The nanobody covers a helix near the C-terminal end of the target, together with the loop that leads into it. Tryptophans and prolines give this surface a broad nonpolar face, and acidic side chains lie along its edge. The target is a VTC domain-containing protein from Cystobacterineae, and the sequence used may represent just one domain of it.

Target sequence: MNAPARTSPSPMSTPAPELDHERRFQPSREALENFLRDTRQWTHPRVYDASLPFSFTRTTYFDTEGLDFLGSCRAGRPQRLRLREYAGTVNLACPPVLTGTRYLEMKTSSGQRRTKIRASLSADEAAALLSGRPLPGESAAATLLRQVASSPVKPWVTAWYRRNTYANPDASVRITVDEELLFALPPEQSTAGEPAAPSRLLHRAPATLLEVKWQGDSPPWLEWLLWKLEPFETRGSKFEHGMRARLAGTPSRQ

Starting nanobody: EVQLVESGGGLVQPGGSLRLSCAASGRLSNVYNFGWFRQAPGKGRELVASIRVSNDRTYYPDSVEGRFTISRDNAKRMVYLQMNSLRAEDTAVYYCAALVRPGTRRSYAYWGQGTQVTVSS

Backbone model:
Amino acid sequence: MNAPARTSPSPMSTPAPELDHERRFQPSREALENFLRDTRQWTHPRVYDASLPFSFTRTTYFDTEGLDFLGSCRAGRPQRLRLREYAGTVNLACPPVLTGTRYLEMKTSSGQRRTKIRASLSADEAAALLSGRPLPGESAAATLLRQVASSPVKPWVTAWYRRNTYANPDASVRITVDEELLFALPPEQSTAGEPAAPSRLLHRAPATLLEVKWQGDSPPWLEWLLWKLEPFETRGSKFEHGMRARLAGTPSRQ
Amino acid sequence: EVQLVESGGGLVQPGGSLRLSCAASGRLSNVYNFGWFRQAPGKGRELVASIRVSNDRTYYPDSVEGRFTISRDNAKRMVYLQMNSLRAEDTAVYYCAALVRPGTRRSYAYWGQGTQVTVSS
């Protein structure tokens, strides 16, 4: 008889470094190439899990029926609730092969300031959220959801993108480049005995998105690189872009 | 507006030292970062030293770390670059630069005219 299974530590016991500033850009190809070349002295490519090399991120955005989180973006205090998952490829015609790492996140922004809270999510919890069901109980994900949403949430839009990440040695600066961005309807959860439906494409976005995040005061070298990027700075988010694509297919007068 | 004038460049033998000076004038109250850049023939400008005005935090790339030191004398409106253990690959035109953010949201970069540093036997 083996010893009883050991209890796992809370997912919240190993948080990522807090990066509380963020700026976002849509650079030209030349500007992106120059920026990445200029950052090589200070940052290096970052791989989170070398045993599962993956290029793609699937992010499903949630909102209330009344679109409270989308409304928060228009009010200048954006809040974004999302499920983040990872895969090696994107094929909307087939169920994806996911790595199994899942995070529920609430991201809040004001100007350049950002905060993010995150909880790991089980496969069963992810299925519940993607089916529009609440998360009862006391898991970290259920607790996070109760803290950030006063009304039931449901999935509204899913984004796929290929993300490359670069960080300096102490992880106080993180650069991400998102390419091959597309938006689709959220994954449908299969019912017992039925195969999952193919994902429905809403929009392929041609832009490359560059995000620069840092902790505390920006280091002096970063300030010069951010200055070079200022002509390309944007205020929009993937969430807002995805919701625009989702809602454009819904007739308002029919 | 900010004006920057470099001085102190010249010819020096490998292993030698040189101190560059940058005289800053004009409206300096909105300057938040000073930097030294260099540009070798056929190459782009490369940052070699930077200092944040608010707290004097400095940064250097690996190629010059331990050899170059940026400093400021705020009372004299001077920015300096002390270069030690010079190598042939340090040969370049060196530029003093400043980032300014006046009460708007835009940043402006101001550049000096450059001073030549040549490291040759």

Residues are numbered sequentially along each chain, not by an antibody scheme. Every structure and every effect on binding described here is computed, not measured.

In the starting design, the target's W224 is surrounded by the binder's N33, F37, L47, A97, L99 and W111. The binder's CDR2 lies over the target's P220, while its R52 forms salt bridges with the target's D217 and E223. Further along the helix, CDR3 reaches the target's W227 and E230. Each step changes the running best, which at first is this starting design.

Step 1 is Y32→R + N33→W + Y108→S, and predicted affinity falls. In the binder's CDR1, Y32 rests against the target's E223, and N33 hydrogen bonds to E223, W224 and the backbone of P220. Y108, in CDR3, only grazes the target's W227. The variant has no reliable modelled pose, so its new contacts cannot be read. Losing the hydrogen bonds of N33 may matter, but the three changes cannot be judged separately.

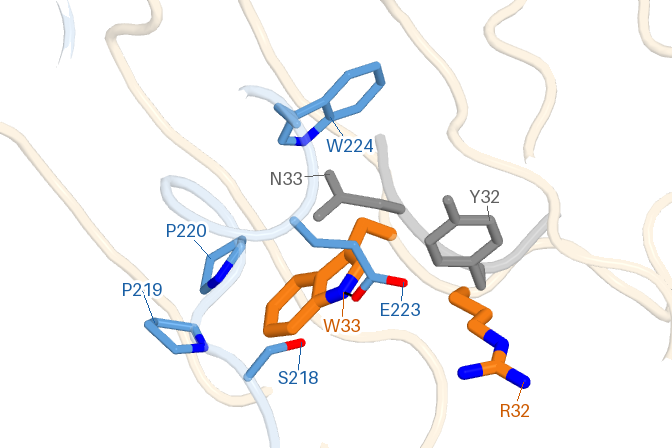
N33→W and Y32→R near the target's P220, E223 and W224, with old side chains in gray, new ones in orange and target residues in blue. These views use one predicted model apiece and draw its polar contacts as dashes; the discussion ignores those that don't recur across predictions.

Step 2 tries N33→Y + R52→D + R57→D, which lowers predicted affinity. Before the changes, the binder's R52 pairs with the target's D217 and E223 and hydrogen bonds to the backbone of S218, while R57, also in CDR2, lies against P220. Again the complex cannot be placed with confidence. An aspartate at 52 would put negative charge beside two target carboxylates, a plausible penalty, although the changes at 33 and 57 could contribute too.

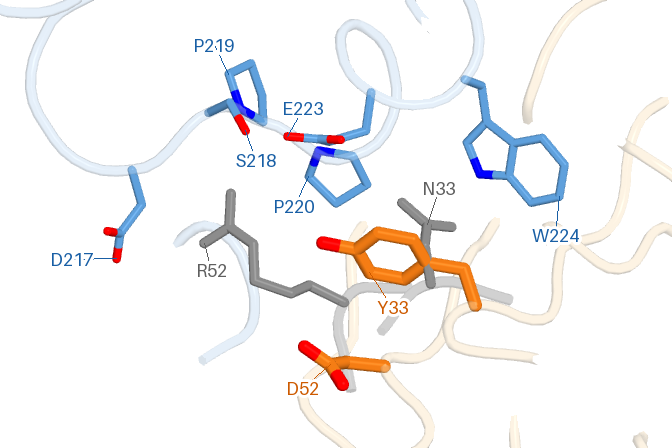
N33→Y and R52→D beside the target's D217, S218, P220, E223 and W224.

With Y32→F + N33→L + S50→F in step 3, predicted affinity falls. All three new side chains are nonpolar. Leucine cannot make the side-chain hydrogen bonds of N33, and phenylalanine needs far more room than the CDR2 serine that sits against the target's P220. Either could be a cost, but no dependable pose emerges to show it.

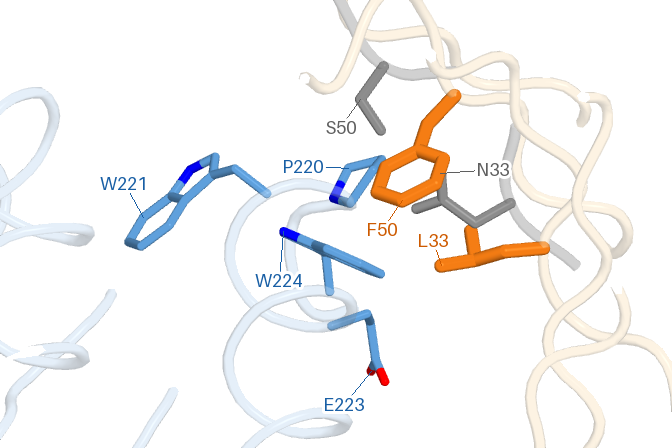
N33→L and S50→F with the target's P220, W221, E223 and W224.

Step 4 brings Y32→Q + R57→E + L99→I, and predicted affinity drops. The binder's L99, in CDR3, lies across the target's E223, W224 and W227, and isoleucine branches closer to the backbone and may fit there differently. The other changes replace the ring against E223 and reverse a charge beside P220. The variant's placement is too uncertain to tell these effects apart, and the starting design remains the running best.

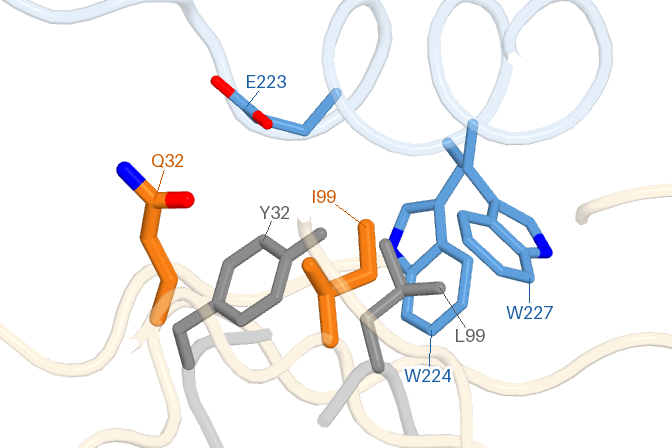
L99→I and Y32→Q near the target's E223, W224 and W227.

Step 5 combines N33→W + L99→Y + A109→M, and predicted affinity rises. The binder's W33 packs against the target's P220 and W224 and still hydrogen bonds to E223, since an indole offers both a flat nonpolar face and an NH donor. Y99 keeps only the contact with E223, giving up the two tryptophans that leucine touches. Both are now met by M109 in CDR3, where alanine reaches only W227.

The nanobody also shifts on the target. Its Y59 gains a contact with P219 and its P61 one with Q41, while R57 leaves P220, A97 leaves W224, and R101 moves away from the like charge of the target's R23. Fuller packing around the helix is a likely reason for the gain. N33→W also appears in step 1, so the credit belongs to the combination, and all three changes are carried forward.

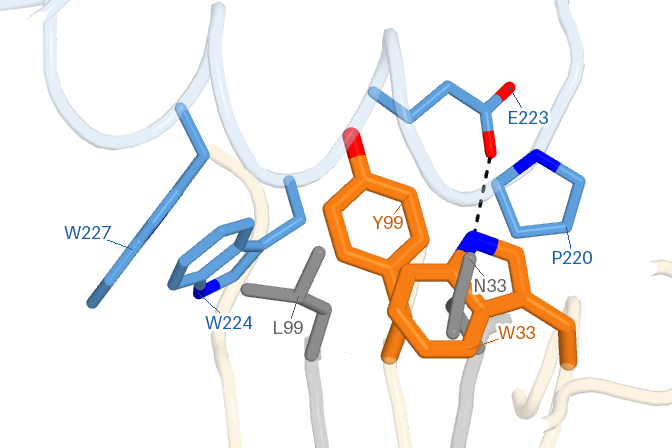
N33→W and L99→Y with the target's P220, E223, W224 and W227.

In step 6, Y108→S is made alone, and predicted affinity falls. Tyrosine and serine both merely brush the target's W227, so the direct contact explains little. Elsewhere, the binder's R52 gains a salt bridge to D217 but loses its bridge to E223 and its packing on P220. The cost may be indirect, and Y108 stays in the running best.

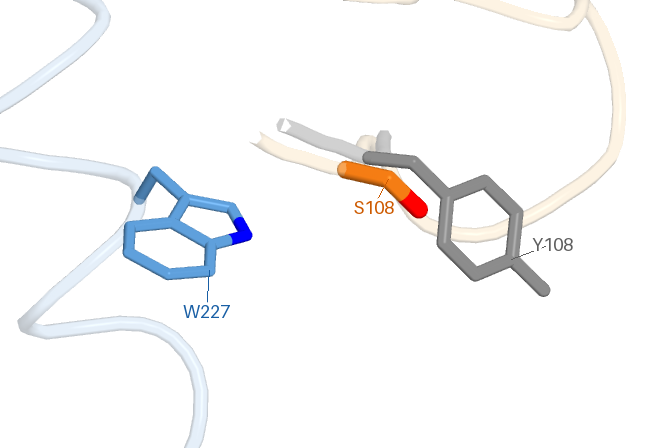
Y108→S next to the target's W227.

Step 7, Y59→H, lowers predicted affinity. The binder's Y59, in CDR2, lies against the target's P219 and P220, whereas histidine reaches only P220. The binder's R52 also loses its salt bridge to E223. A smaller, more polar ring probably suits this nonpolar patch less well, and the change is dropped.

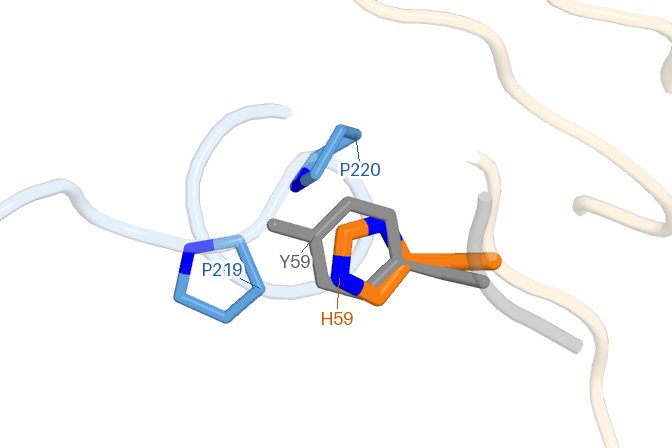
Y59→H beside the target's P219 and P220.

Step 8 makes Y32→R by itself, and predicted affinity rises. Where tyrosine simply leans on the target's E223, arginine forms a salt bridge with it. The binder's R52 loses its contact with P220, but the new charge pairing appears to outweigh that. This change is also part of step 1, a reminder that a group's outcome need not hold for each member in another background. R32 joins the running best.

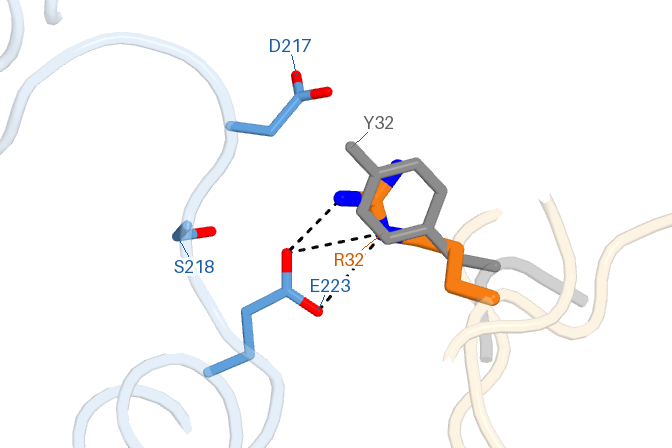
Y32→R near the target's D217, S218 and E223.

Step 9 is R57→E, and predicted affinity is essentially unchanged. Since the shift in step 5, the binder's R57 has had no lasting contact with the target, and glutamate makes none either. That probably explains why a full charge reversal has so little effect. The running best keeps arginine.

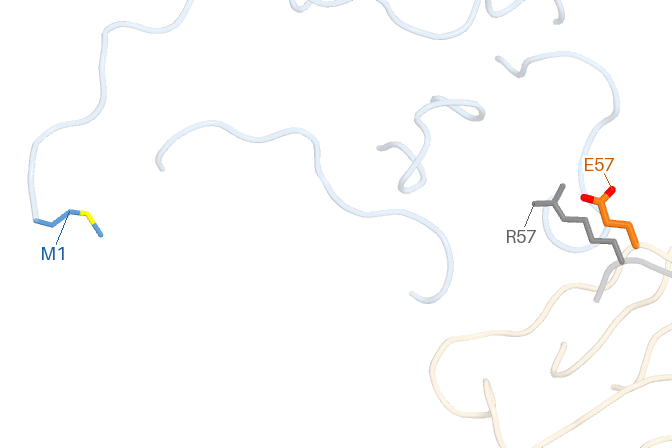
R57→E with the target's M1.

With Y59→L in step 10, predicted affinity rises. The binder's residue 59 changes partners, leaving the target's P219 and P220 to pack against W42 and W221. Leucine and histidine are both smaller than tyrosine, yet they give opposite outcomes, so size alone is not the explanation. A wholly nonpolar side chain that fits against the two tryptophans seems to be what helps. L59 is kept.

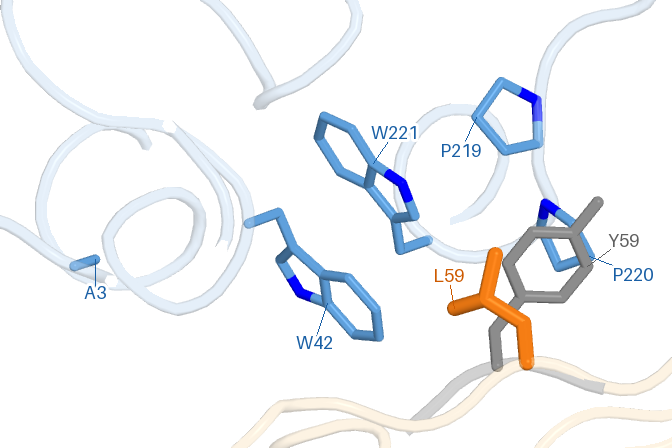
Y59→L among the target's W42, P219, P220 and W221.

Step 11 tests T104→P, and predicted affinity holds about level. Neither side chain at this CDR3 position makes a consistent contact with the target. Proline restricts the backbone, but any such effect brings no clear benefit here, and threonine stays.

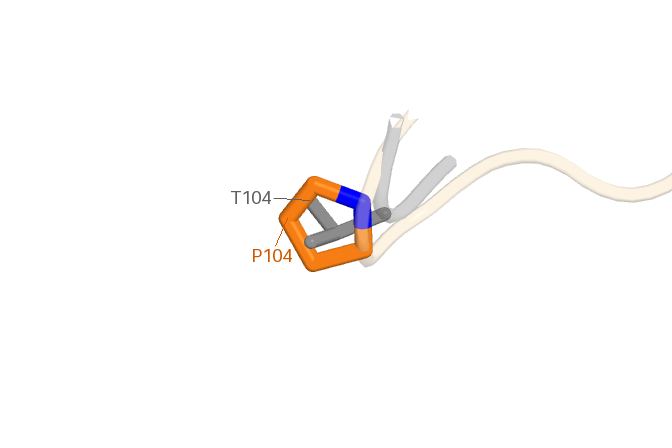
T104→P, with no target residue close enough to be drawn.

In step 12, R101→N leaves predicted affinity about where it is. The binder's R101, in CDR3, makes only a glancing contact with the target's E223, and asparagine has no stable partner. The arginine seems to contribute little in this pose, and the running best is unchanged.

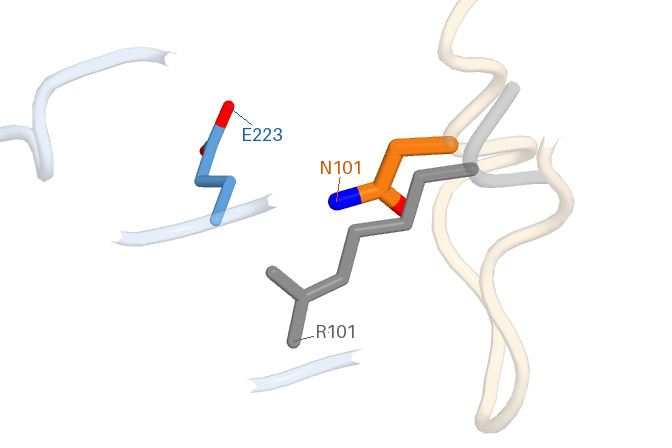
R101→N near the target's E223.

Step 13 joins V53→T + P102→R + Y108→S, and predicted affinity rises. The binder's positions 53, in CDR2, and 102, in CDR3, have no persistent target contact before or after, and position 108 still only skims W227. The differences appear at other residues. The binder's R105 gains a backbone hydrogen bond to the target's R23 and packs against E233, and R32 adds packing against E223, while S107 loses a backbone hydrogen bond to W227.

Replacing a proline and a bulky tyrosine may let CDR3 settle differently, but the contacts do not establish a cause. Y108→S alone lowers predicted affinity in step 6, on an earlier background, and neither of the other changes is tested singly. The three are carried forward together.

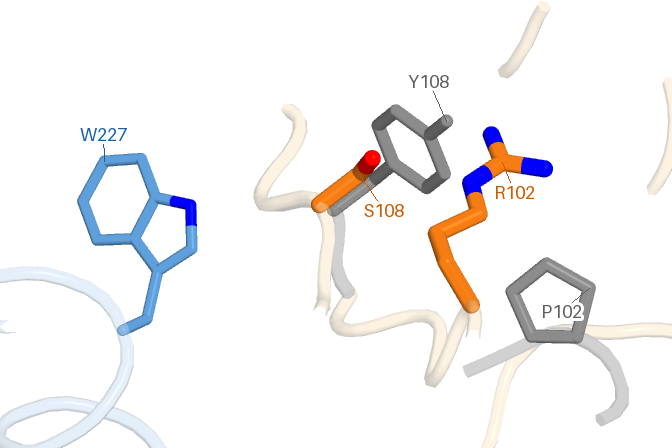
Y108→S and P102→R, shown with the target's W227.

Step 14 repeats R57→E on the new running best, and predicted affinity hardly moves. As in step 9, neither arginine nor glutamate holds a contact with the target, so R57 remains.

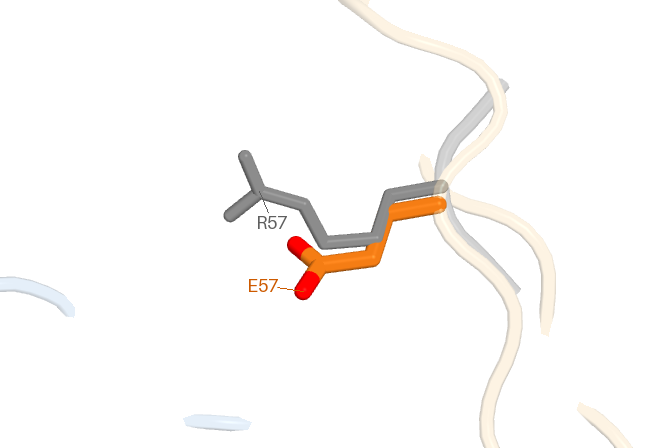
R57→E, with no target residue near enough to be shown.

The best design overall is the one from step 13, which carries Y32→R + N33→W + V53→T + Y59→L + L99→Y + P102→R + Y108→S + A109→M. Its predicted affinity is far above that of the starting design, and its interface is modelled with confidence.

Final nanobody: EVQLVESGGGLVQPGGSLRLSCAASGRLSNVRWFGWFRQAPGKGRELVASIRTSNDRTLYPDSVEGRFTISRDNAKRMVYLQMNSLRAEDTAVYYCAAYVRRGTRRSSMYWGQGTQVTVSS

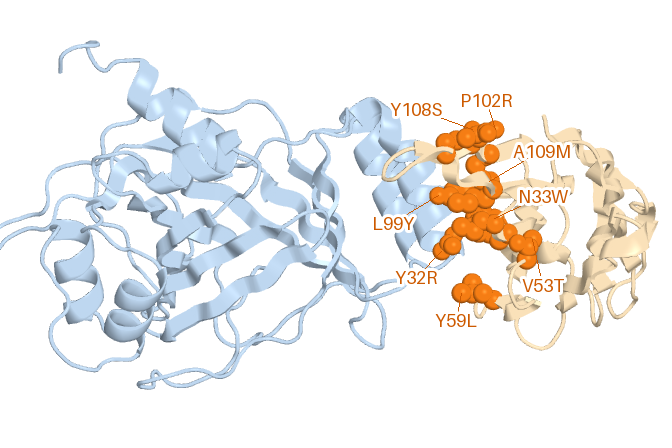
The whole final complex, with the target in pale blue, the binder in pale orange and the side chains that differ from the start as orange spheres.

On this target, the predictions favor nonpolar packing over the tryptophans and P220, bordered by positive charge. The binder's W33, F37 and M109 meet the target's W224, with W33 also covering P220 and M109 reaching W227. The bulky residues at 33 and 109 are supported as a set with Y99. Against the target's W42 and W221, the binder's position 59 does best with leucine, alongside L47.

The acidic edge suits arginines and hydrogen-bond donors. In the final model, the binder's R32 bridges to the target's D217 and E223, R52 to D217, and R101 to E223, although asparagine does about as well at 101 in an earlier background. The binder's S107 hydrogen bonds to E230, and its R105 pairs with E233 despite lying near the target's R23 and R235.

The predictions argue against histidine at the binder's position 59 and against serine at 108 as a lone change. Aspartate at 52, phenylalanine at 50 and isoleucine at 99 deserve caution, though each is seen only in a group that loses a confident pose. Reversing the charge at 57 or placing proline at 104 offers no clear predicted gain.